# Designing a nanobody against a urease operon activator

A tryptophan, with its broad double ring, sits on one of the strands that form this binding site, which also takes in loops and a helical patch. The target is a urease operon transcriptional activator from Oscillospiraceae, or possibly one domain of it. All structures and binding outcomes here come from computer prediction, and none is measured in the laboratory.

Target sequence: MELHALGLNYSHDGSFDIRRPNGSGDNLLLIFKSSAVVRLHGREYSVSPDSAILYKKGTEQIYRACKGFYINHWLHFDCDDMLTRDYSLPYDTIFMLSDAEKTEDILSTISRLSLSESGRREDYIELMLRMLLIRLGEEYSLSKSGQPPRKRSHYADALERLRADIYSSPSGSRNIADMAKTLSVSPSHFQYLYTSRFGVSCYEDILCARMKNAEYYLLSTDMTVKNIAAVCGYENDVHFMRQFKRKYNMTPSQFRFKNKK

Starting nanobody: QVQLQESGGGLVQAGGSLRLSCAASGNISINAAMGWYRQAPGKERELVAGIASNGLTRYADSVKGRFTISRDNAKNTVYLQMNSLKPEDTAVYYCAVSQDGGFSNRPNYDYWGQGTQVTVSS

In silico complex, binder last:
Amino acid sequence: MELHALGLNYSHDGSFDIRRPNGSGDNLLLIFKSSAVVRLHGREYSVSPDSAILYKKGTEQIYRACKGFYINHWLHFDCDDMLTRDYSLPYDTIFMLSDAEKTEDILSTISRLSLSESGRREDYIELMLRMLLIRLGEEYSLSKSGQPPRKRSHYADALERLRADIYSSPSGSRNIADMAKTLSVSPSHFQYLYTSRFGVSCYEDILCARMKNAEYYLLSTDMTVKNIAAVCGYENDVHFMRQFKRKYNMTPSQFRFKNKK
Amino acid sequence: QVQLQESGGGLVQAGGSLRLSCAASGNISINAAMGWYRQAPGKERELVAGIASNGLTRYADSVKGRFTISRDNAKNTVYLQMNSLKPEDTAVYYCAVSQDGGFSNRPNYDYWGQGTQVTVSS
Repeated sequence: MELHALGLNYSHDGSFDIRRPNGSGDNLLLIFKSSAVVRLHGREYSVSPDSAILYKKGTEQIYRACKGFYINHWLHFDCDDMLTRDYSLPYDTIFMLSDAEKTEDILSTISRLSLSESGRREDYIELMLRMLLIRLGEEYSLSKSGQPPRKRSHYADALERLRADIYSSPSGSRNIADMAKTLSVSPSHFQYLYTSRFGVSCYEDILCARMKNAEYYLLSTDMTVKNIAAVCGYENDVHFMRQFKRKYNMTPSQFRFKNKK
Repeated sequence: QVQLQESGGGLVQAGGSLRLSCAASGNISINAAMGWYRQAPGKERELVAGIASNGLTRYADSVKGRFTISRDNAKNTVYLQMNSLKPEDTAVYYCAVSQDGGFSNRPNYDYWGQGTQVTVSS
């Protein structure tokens, strides 16, 4: 098996629309983190957050936003047909994840490995891809056993809208108590609902969204690092510098120099 | 629906330079990636350079230090500055857009230009 590319928590607006009538030339795993529409063999399906599909090579890949926003995880790779069969994981079949966190942990590990300098990086990625297929096969089996998928909570649409707002306007003031009030829940229950829904904390999503904005300004403008920090919602550029270095393993200035050329 | 308009190809002597540009129009995702691929006669289409919406770049080993990709997000335009051209750079160069935001060595982009011929004579 060979990894080509992956993205975690990729956010798009309501115009997002993928139309690949002959597929992508590889296998594609999608995990939807917002509601979407998927067309498969001439039929359209409405899918819920935590739905998954593994596309066989050559299958049409037609999926789009059905609200003002769209969020997913995606993995482009060359899958092994014998392993998918051995693990009872079908191609081209939409199914619900009962515990998306375990699947997301594997994807996060693959993402970190893809950036590592280990001489055995490809061996580790191969093992993690195999673990991913095993986990997905188990999730598919659970979905078939008649065990109901986790019910869509009363708060699902509000949480999805909130997450989209975080990624579209990350520099704004974000108060947990105020967000919890909009859902009529306690702050601790809000954090539980958010983390249960998305597999990451609300605070981690805010940081991720701010770092994506910082990348944009670093590479698309000549703004100073101090001004970029302010625009991204940081009062203290030292705090911004530390968080940026933690995420990208280099300073903002080093990042600009390496990538702007 | 996205349309791609390429320009800047042509015939050039070895050691020379060309600048390719590609303007994208239509519904481009805010997180879309853009890139350049090339296909020489009898060979598979290969990544030359890719650039993410945040400006993160990737180059084929064969072009590192000679080619520079850049992007104007306001115009949805990607550029490829090709310096120190070699006869082995002769190919049709294709602009590509990936709406899901990733780019790789595989030709898994959603939209492709018609291609522009680059010919490097010795």

Residues are numbered sequentially along each chain, not by an antibody scheme. The nanobody's binding loops are CDR1, CDR2 and CDR3. Each candidate is built from the current lead, the best design so far, and compared with it.

## 1. G101Y

Binder Gly101, in CDR3, only grazes target Tyr10 and Trp74. What happens with a tyrosine in its place?

Result: Computed binding goes down sharply, and the starting design remains the lead. The candidate has no reliable pose. The ring may not fit, or the loop may need glycine's backbone freedom.

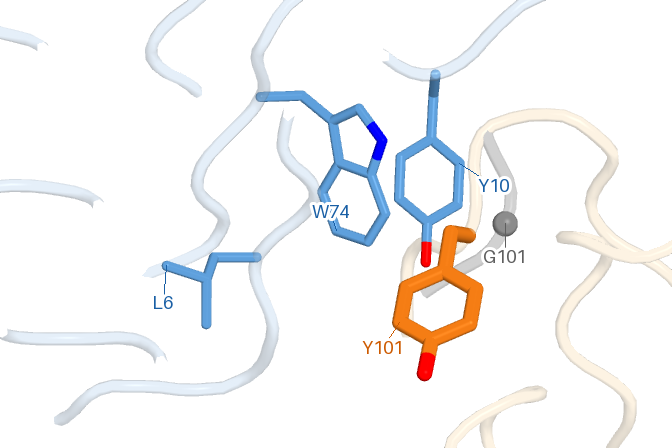
G101Y near target Leu6, Tyr10 and Trp74, with the old side chain gray, the new one orange and target residues blue. Dashes in these pictures mark polar contacts in a single prediction; only those that persist from model to model count as bonds in the text.

## 2. S29D, D100Y, G102F

Binder Ser29, in CDR1, hydrogen-bonds to target His12. In CDR3, Asp100 forms a salt bridge with target Arg20 and hydrogen-bonds to His76 and, through backbone, Trp74, which binder Gly102 brushes. How do an acid and two aromatics fare?

Result: The predicted loss is large, and all three are dropped. No dependable pose emerges. Removing Asp100's charge is a plausible cause, though the substitutions cannot be separated.

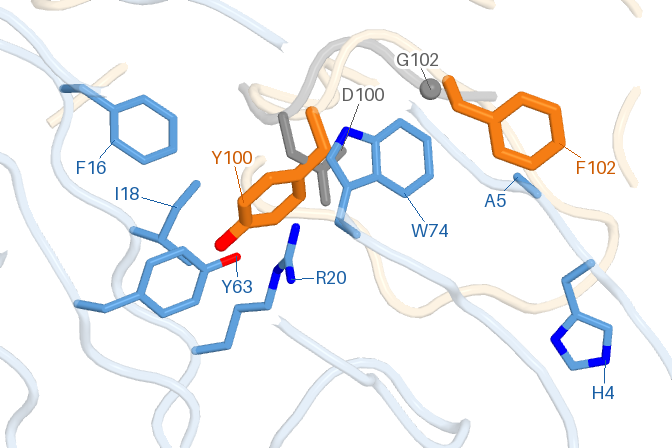
D100Y and G102F, laid onto the earlier design's pose, near target Phe16, Ile18, Arg20, Tyr63 and Trp74.

## 3. G102A, N105R, P107G

In CDR3, Gly102 lightly touches target Trp74, Asn105 has no steady contact, and Pro107 grazes target Ser24. What follows from changing all three?

Result: The modelled interaction gets stronger, and this candidate becomes the lead. Ala102 packs against target Trp74 and His76, and binder Asn108 gains packing and a hydrogen bond with His76. Arg105 and Gly107 add no contacts. A methyl group may suit the space beside the rings, but a change in loop shape could also contribute.

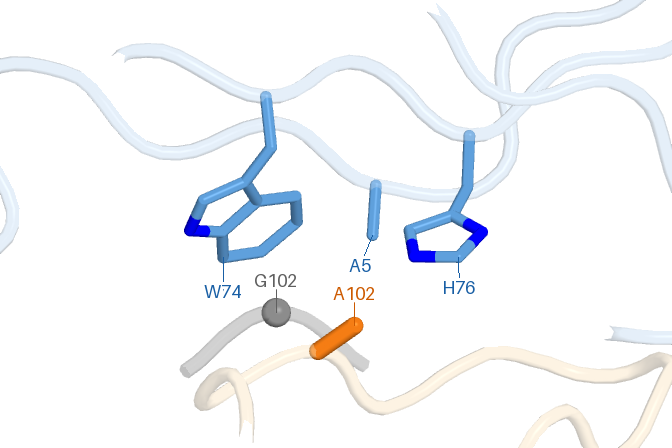
G102A beside target Ala5, Trp74 and His76.

## 4. G107M

The newly placed Gly107 makes only glancing contact with target Ser24. What does methionine do here?

Result: The candidate is predicted to bind more tightly, so Met107 is kept. It rests against target His76, while binder Asn108 gives up His76 and forms a backbone-to-backbone hydrogen bond with Ser24. The flexible, nonpolar side chain probably covers ring surface that glycine cannot reach.

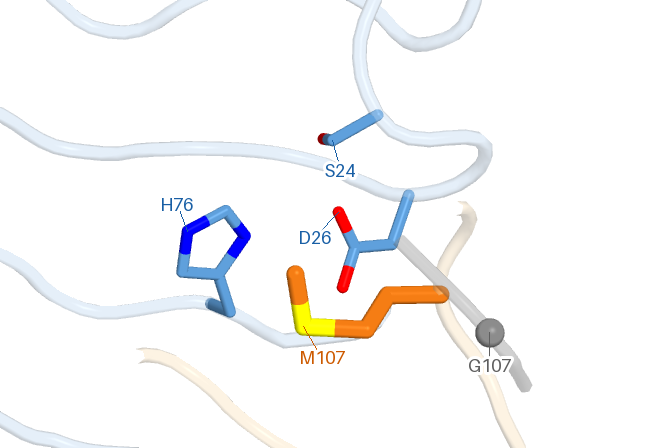
G107M with target Ser24, Asp26 and His76.

## 5. N108H

Binder Asn108 lies against target Ser24, their backbones hydrogen-bonded. Does histidine change anything?

Result: Computed binding is essentially unchanged, and the lead keeps Asn108. His108 preserves both interactions and also touches target Gly25. The hydrogen bond needs no particular side chain, which may explain the tolerance.

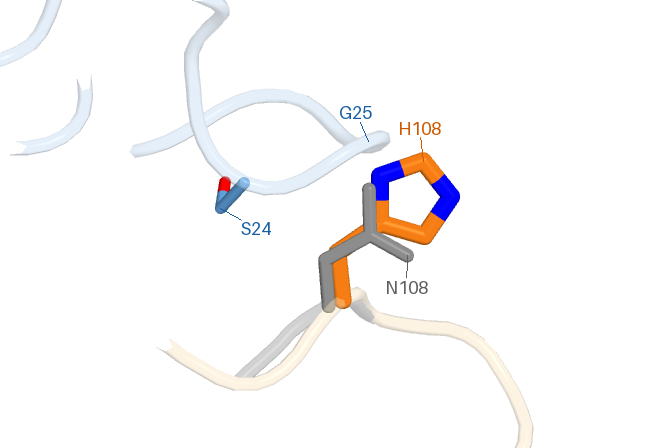
N108H next to target Ser24 and Gly25.

## 6. A32N, S53Y

Ala32, in CDR1, has no lasting target contact, and Ser53, in CDR2, skims target Tyr216. How do larger side chains fare?

Result: This is a predicted gain, and both substitutions enter the lead. Asn32 still makes no steady contact, and Tyr53 only brushes target Tyr216 and Ser220. Binder Ser29 and Asn31 lose contacts with target His12, and Ser29 settles against Phe16. These contacts do not readily explain the gain.

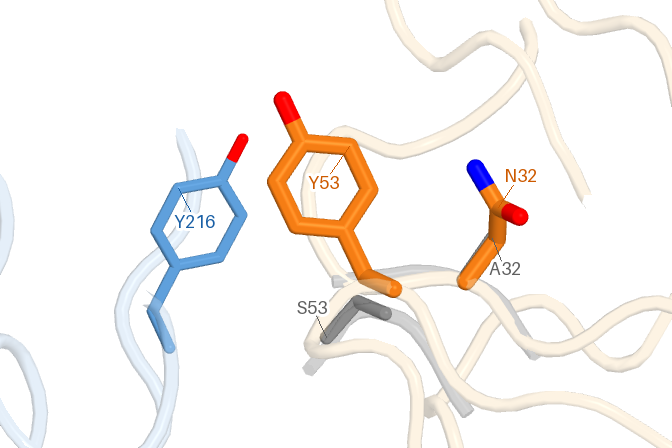
S53Y and A32N, with target Tyr216.

## 7. N54D, M107G, N108H

Asn54, in CDR2, packs against target Glu215 and Tyr216, hydrogen-bonding to Glu215 and, through backbone, Ser220. Binder Met107 covers target His76, and Asn108 holds Ser24. What happens when all three are replaced?

Result: The modelled interaction gets weaker, so the lead stands. Asp54 puts a negative charge near Glu215, Gly107 no longer reaches His76, and His108 packs against Arg20 and Ser24 without the backbone bond. Losing methionine is a likely contributor, given candidate 4.

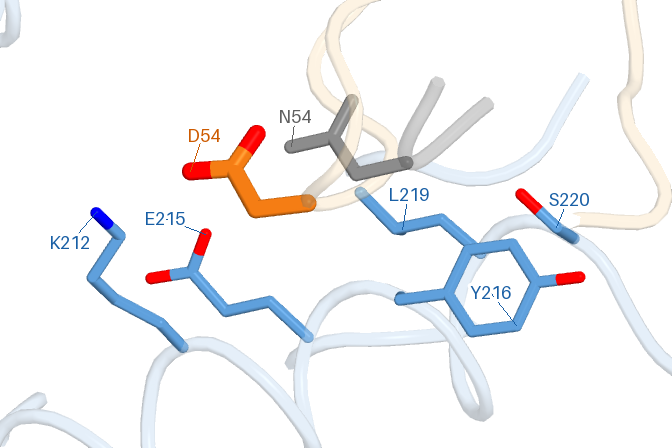
N54D among target Lys212, Glu215, Tyr216, Leu219 and Ser220.

## 8. T57L

Thr57, in CDR2, sits in faint contact with target Asn259 and Lys261. How does leucine compare?

Result: Computed binding goes down, and Thr57 stays. Leu57 finds no steady partner, and binder Asn54 loses its hydrogen bond to target Glu215. Threonine may suit these polar neighbours better, or help set the loop's shape.

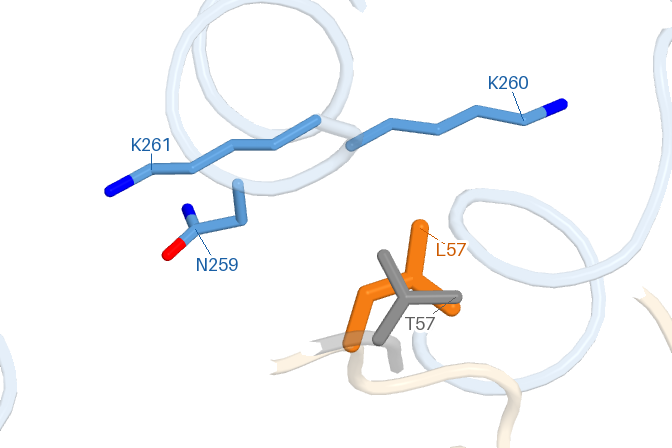
T57L near target Asn259, Lys260 and Lys261.

## 9. N27S, S29D, N31G

In CDR1, Asn27 hydrogen-bonds to target Ser15 and Ser29 leans on Phe16. Binder Asn31 packs against target Tyr10 and bonds to the backbone of Ser11. What does remodelling this loop do?

Result: The candidate is predicted to bind far more weakly and is set aside. The pose shifts, Ser27 loses Ser15, and Gly31 merely grazes Tyr10 and His12. Asp29 bonds to target His12 but lies near the like-charged Asp13. Lost hydrogen bonds and repulsion may both contribute.

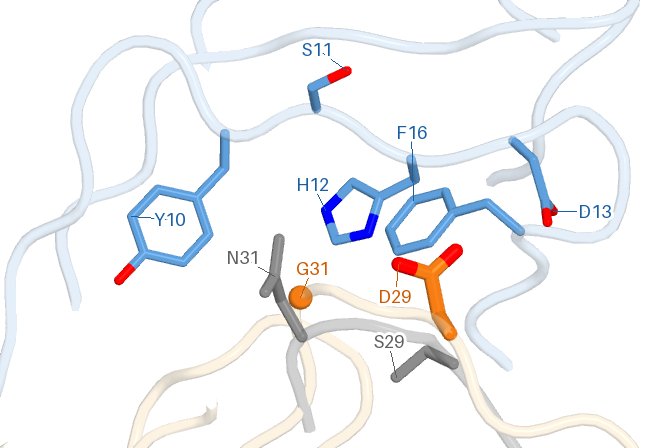
S29D and N31G with target Tyr10, Ser11, His12, Asp13 and Phe16.

## 10. D110G

Asp110, in CDR3, lies against target Arg20 and forms a salt bridge with it. What happens without this side chain?

Result: A large predicted loss leaves the lead as it is. Gly110 hardly touches target Arg19 and Arg20. Farther away, binder Asn54 loses its bond to target Ser220, and Leu56 leaves Asn259. The charge pair probably helps seat the whole nanobody.

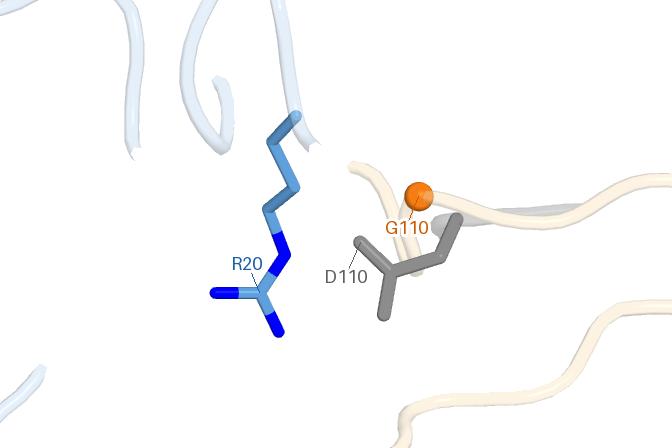
D110G opposite target Arg20.

## 11. N54D, S104A

Binder Asn54 contacts target Glu215, Tyr216 and Ser220, while Ser104, in CDR3, rests on target His4. How does this pair of substitutions fare?

Result: Computed binding falls, and neither is kept. Asp54 again sits near Glu215, with a backbone bond to Tyr216. Ala104 still packs against His4, while binder Leu56 loses target Asn259. This candidate alone cannot show which substitution is responsible.

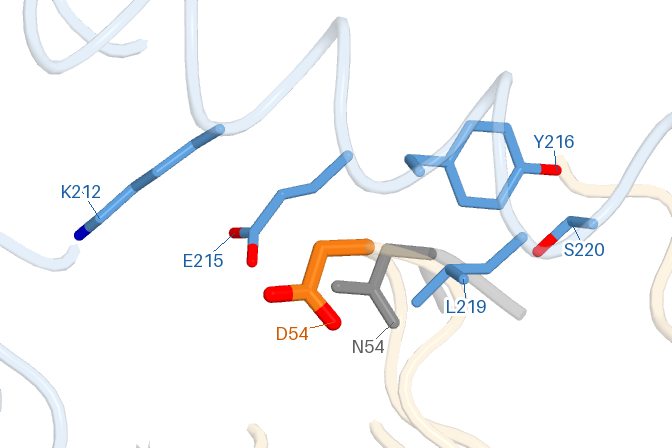
N54D with target Lys212, Glu215, Tyr216, Leu219 and Ser220.

## 12. L56Y, F103V, D110G

Leu56, in CDR2, packs against target Leu219 and Asn259. In CDR3, Phe103 grazes target Ala5, and Asp110 pairs with Arg20. What is the combined effect of replacing them?

Result: The modelled interaction gets much weaker, and the lead is unchanged. Tyr56 only skims Leu219, Val103 brushes His4 and Ala5, and Gly110 has no steady contact. D110G alone causes a large predicted loss, so the other two are hard to judge.

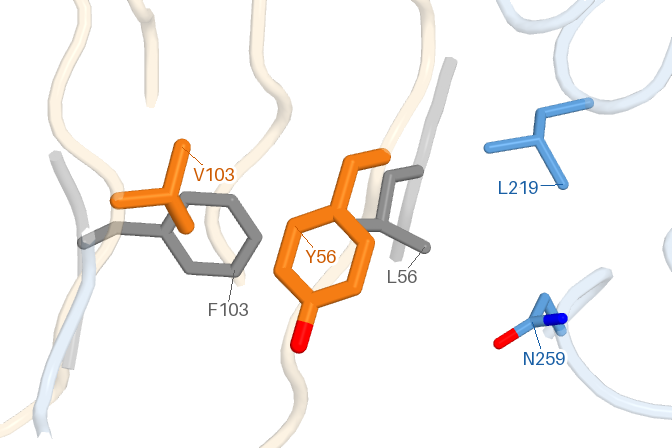
L56Y and F103V, with target Leu219 and Asn259.

## 13. N27S, D100S, D110Y

Binder Asn27 bonds to target Ser15. Asp100 and Asp110 both pair with target Arg20, and Asp100 also bonds to Trp74 and His76. How do hydroxyl-bearing replacements perform?

Result: Computed binding drops steeply, and the candidate is discarded. Its pose cannot be placed with confidence. Hydroxyls can form hydrogen bonds but carry no charge, so leaving Arg20 without either acidic partner is the likeliest explanation.

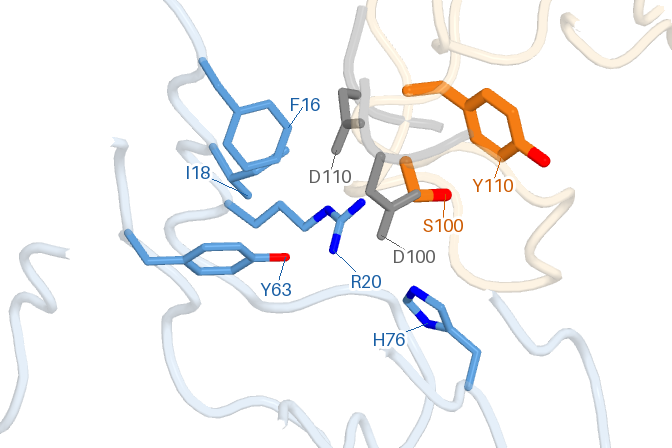
D100S and D110Y, laid onto the earlier design's pose, near target Phe16, Ile18, Arg20, Tyr63 and His76.

## 14. N31G, G55E

Binder Asn31 contacts target Tyr10 and Ser11, and Gly55, in CDR2, lightly touches target Leu219 and Ser220. What happens when one loop gains a glycine and another loses one?

Result: This candidate is predicted to bind more weakly and is not kept. Gly31 loses the bond to Ser11, and binder Asn54 loses its bonds to Glu215 and Ser220. New backbone hydrogen bonds link Glu55 to target Tyr217, and binder Ile28 and Ile30 to the His12–Ser15 stretch, but apparently do not compensate.

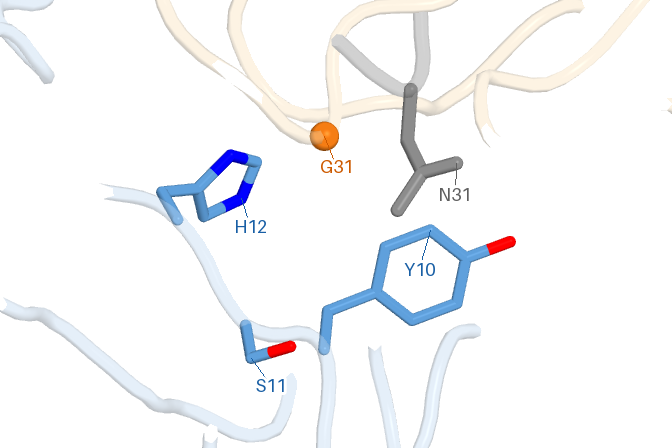
N31G beside target Tyr10, Ser11 and His12.

## 15. N54D

Binder Asn54 bonds to target Glu215 and Ser220 and lies against Tyr216. What does aspartate do on its own?

Result: The modelled interaction stays about level, and Asn54 remains. Asp54 approaches the like-charged Glu215, but a backbone bond to Tyr216 may offset that cost. The predicted losses in candidates 7 and 11 therefore probably involve their other substitutions, alone or in combination with this one.

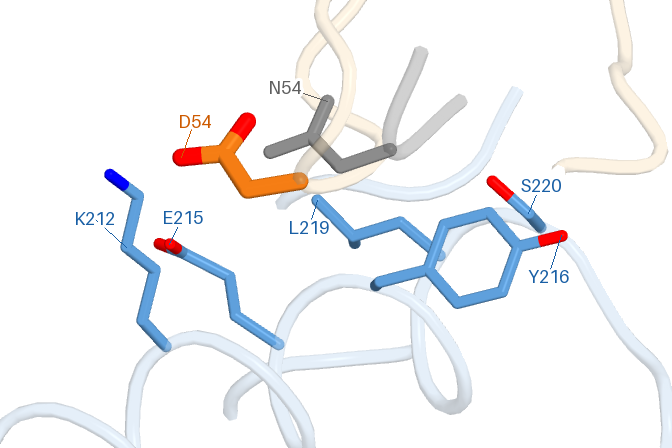
N54D alongside target Lys212, Glu215, Tyr216, Leu219 and Ser220.

## 16. S104T, D110T

Binder Ser104 touches target His4, and Asp110 forms its salt bridge with Arg20. How does threonine fare at both positions?

Result: The predicted loss is large, and the lead holds. No trustworthy pose is found. Threonine cannot supply the salt bridge, which fits the other Asp110 replacements, although S104T may contribute.

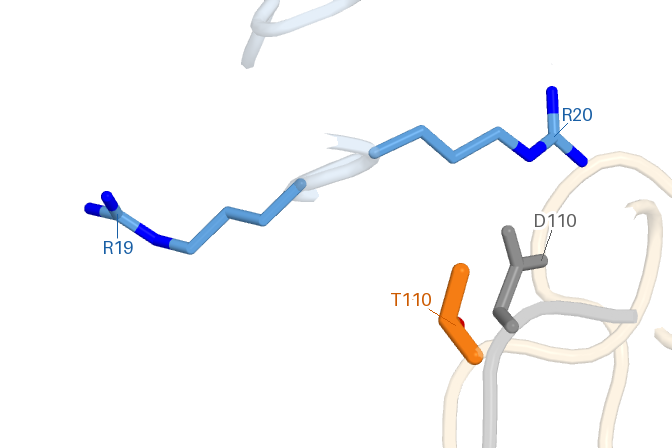
D110T near target Arg19 and Arg20.

## The final design

The best design is candidate 6, which carries A32N, S53Y, G102A, N105R and P107M relative to the start. It is predicted to bind far more tightly than the starting nanobody, with a confidently modelled interface.

Final sequence: QVQLQESGGGLVQAGGSLRLSCAASGNISINNAMGWYRQAPGKERELVAGIAYNGLTRYADSVKGRFTISRDNAKNTVYLQMNSLKPEDTAVYYCAVSQDGAFSRRMNYDYWGQGTQVTVSS

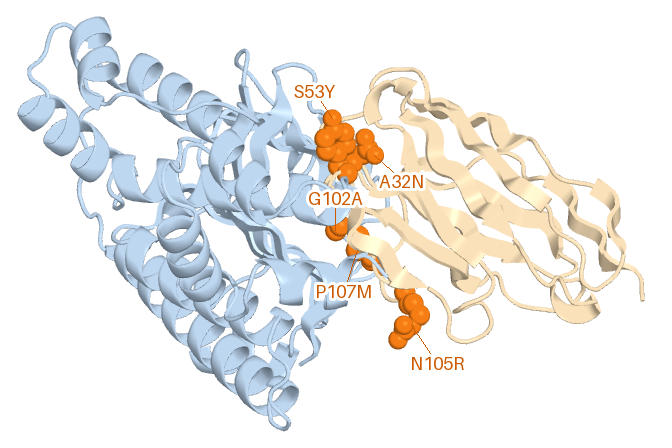
The final complex, with the target pale blue, the binder pale orange and side chains that differ from the start as orange spheres.

## What this target wants

The predictions favor acidic partners for target Arg20, at binder positions 100 and 110. Every candidate replacing either aspartate suffers a large predicted loss, though only Asp110 is tested alone. Binder Arg106 supplies another salt bridge, to target Glu2, and is never varied.

Around target Trp74 and His76, they favor modest nonpolar packing: methionine at binder position 107 and alanine at 102, with glycine kept at 101. Methionine has the clearest support because it is tested alone. Position 108 accepts asparagine or histidine.

In CDR1, the favored designs keep Asn27 and Asn31 as hydrogen-bond partners for target Ser15 and Ser11. In CDR2, they keep Leu56 against target Leu219 and Asn259, and threonine at 57, while position 54 tolerates asparagine or aspartate. Asn32 and Tyr53 are favored as a pair, for unclear reasons.

Above all, the predictions argue against removing the charges that face Arg20. They also disfavor aromatic bulk at binder position 101, leucine at 57 and, less certainly, stripping CDR1 of its asparagines.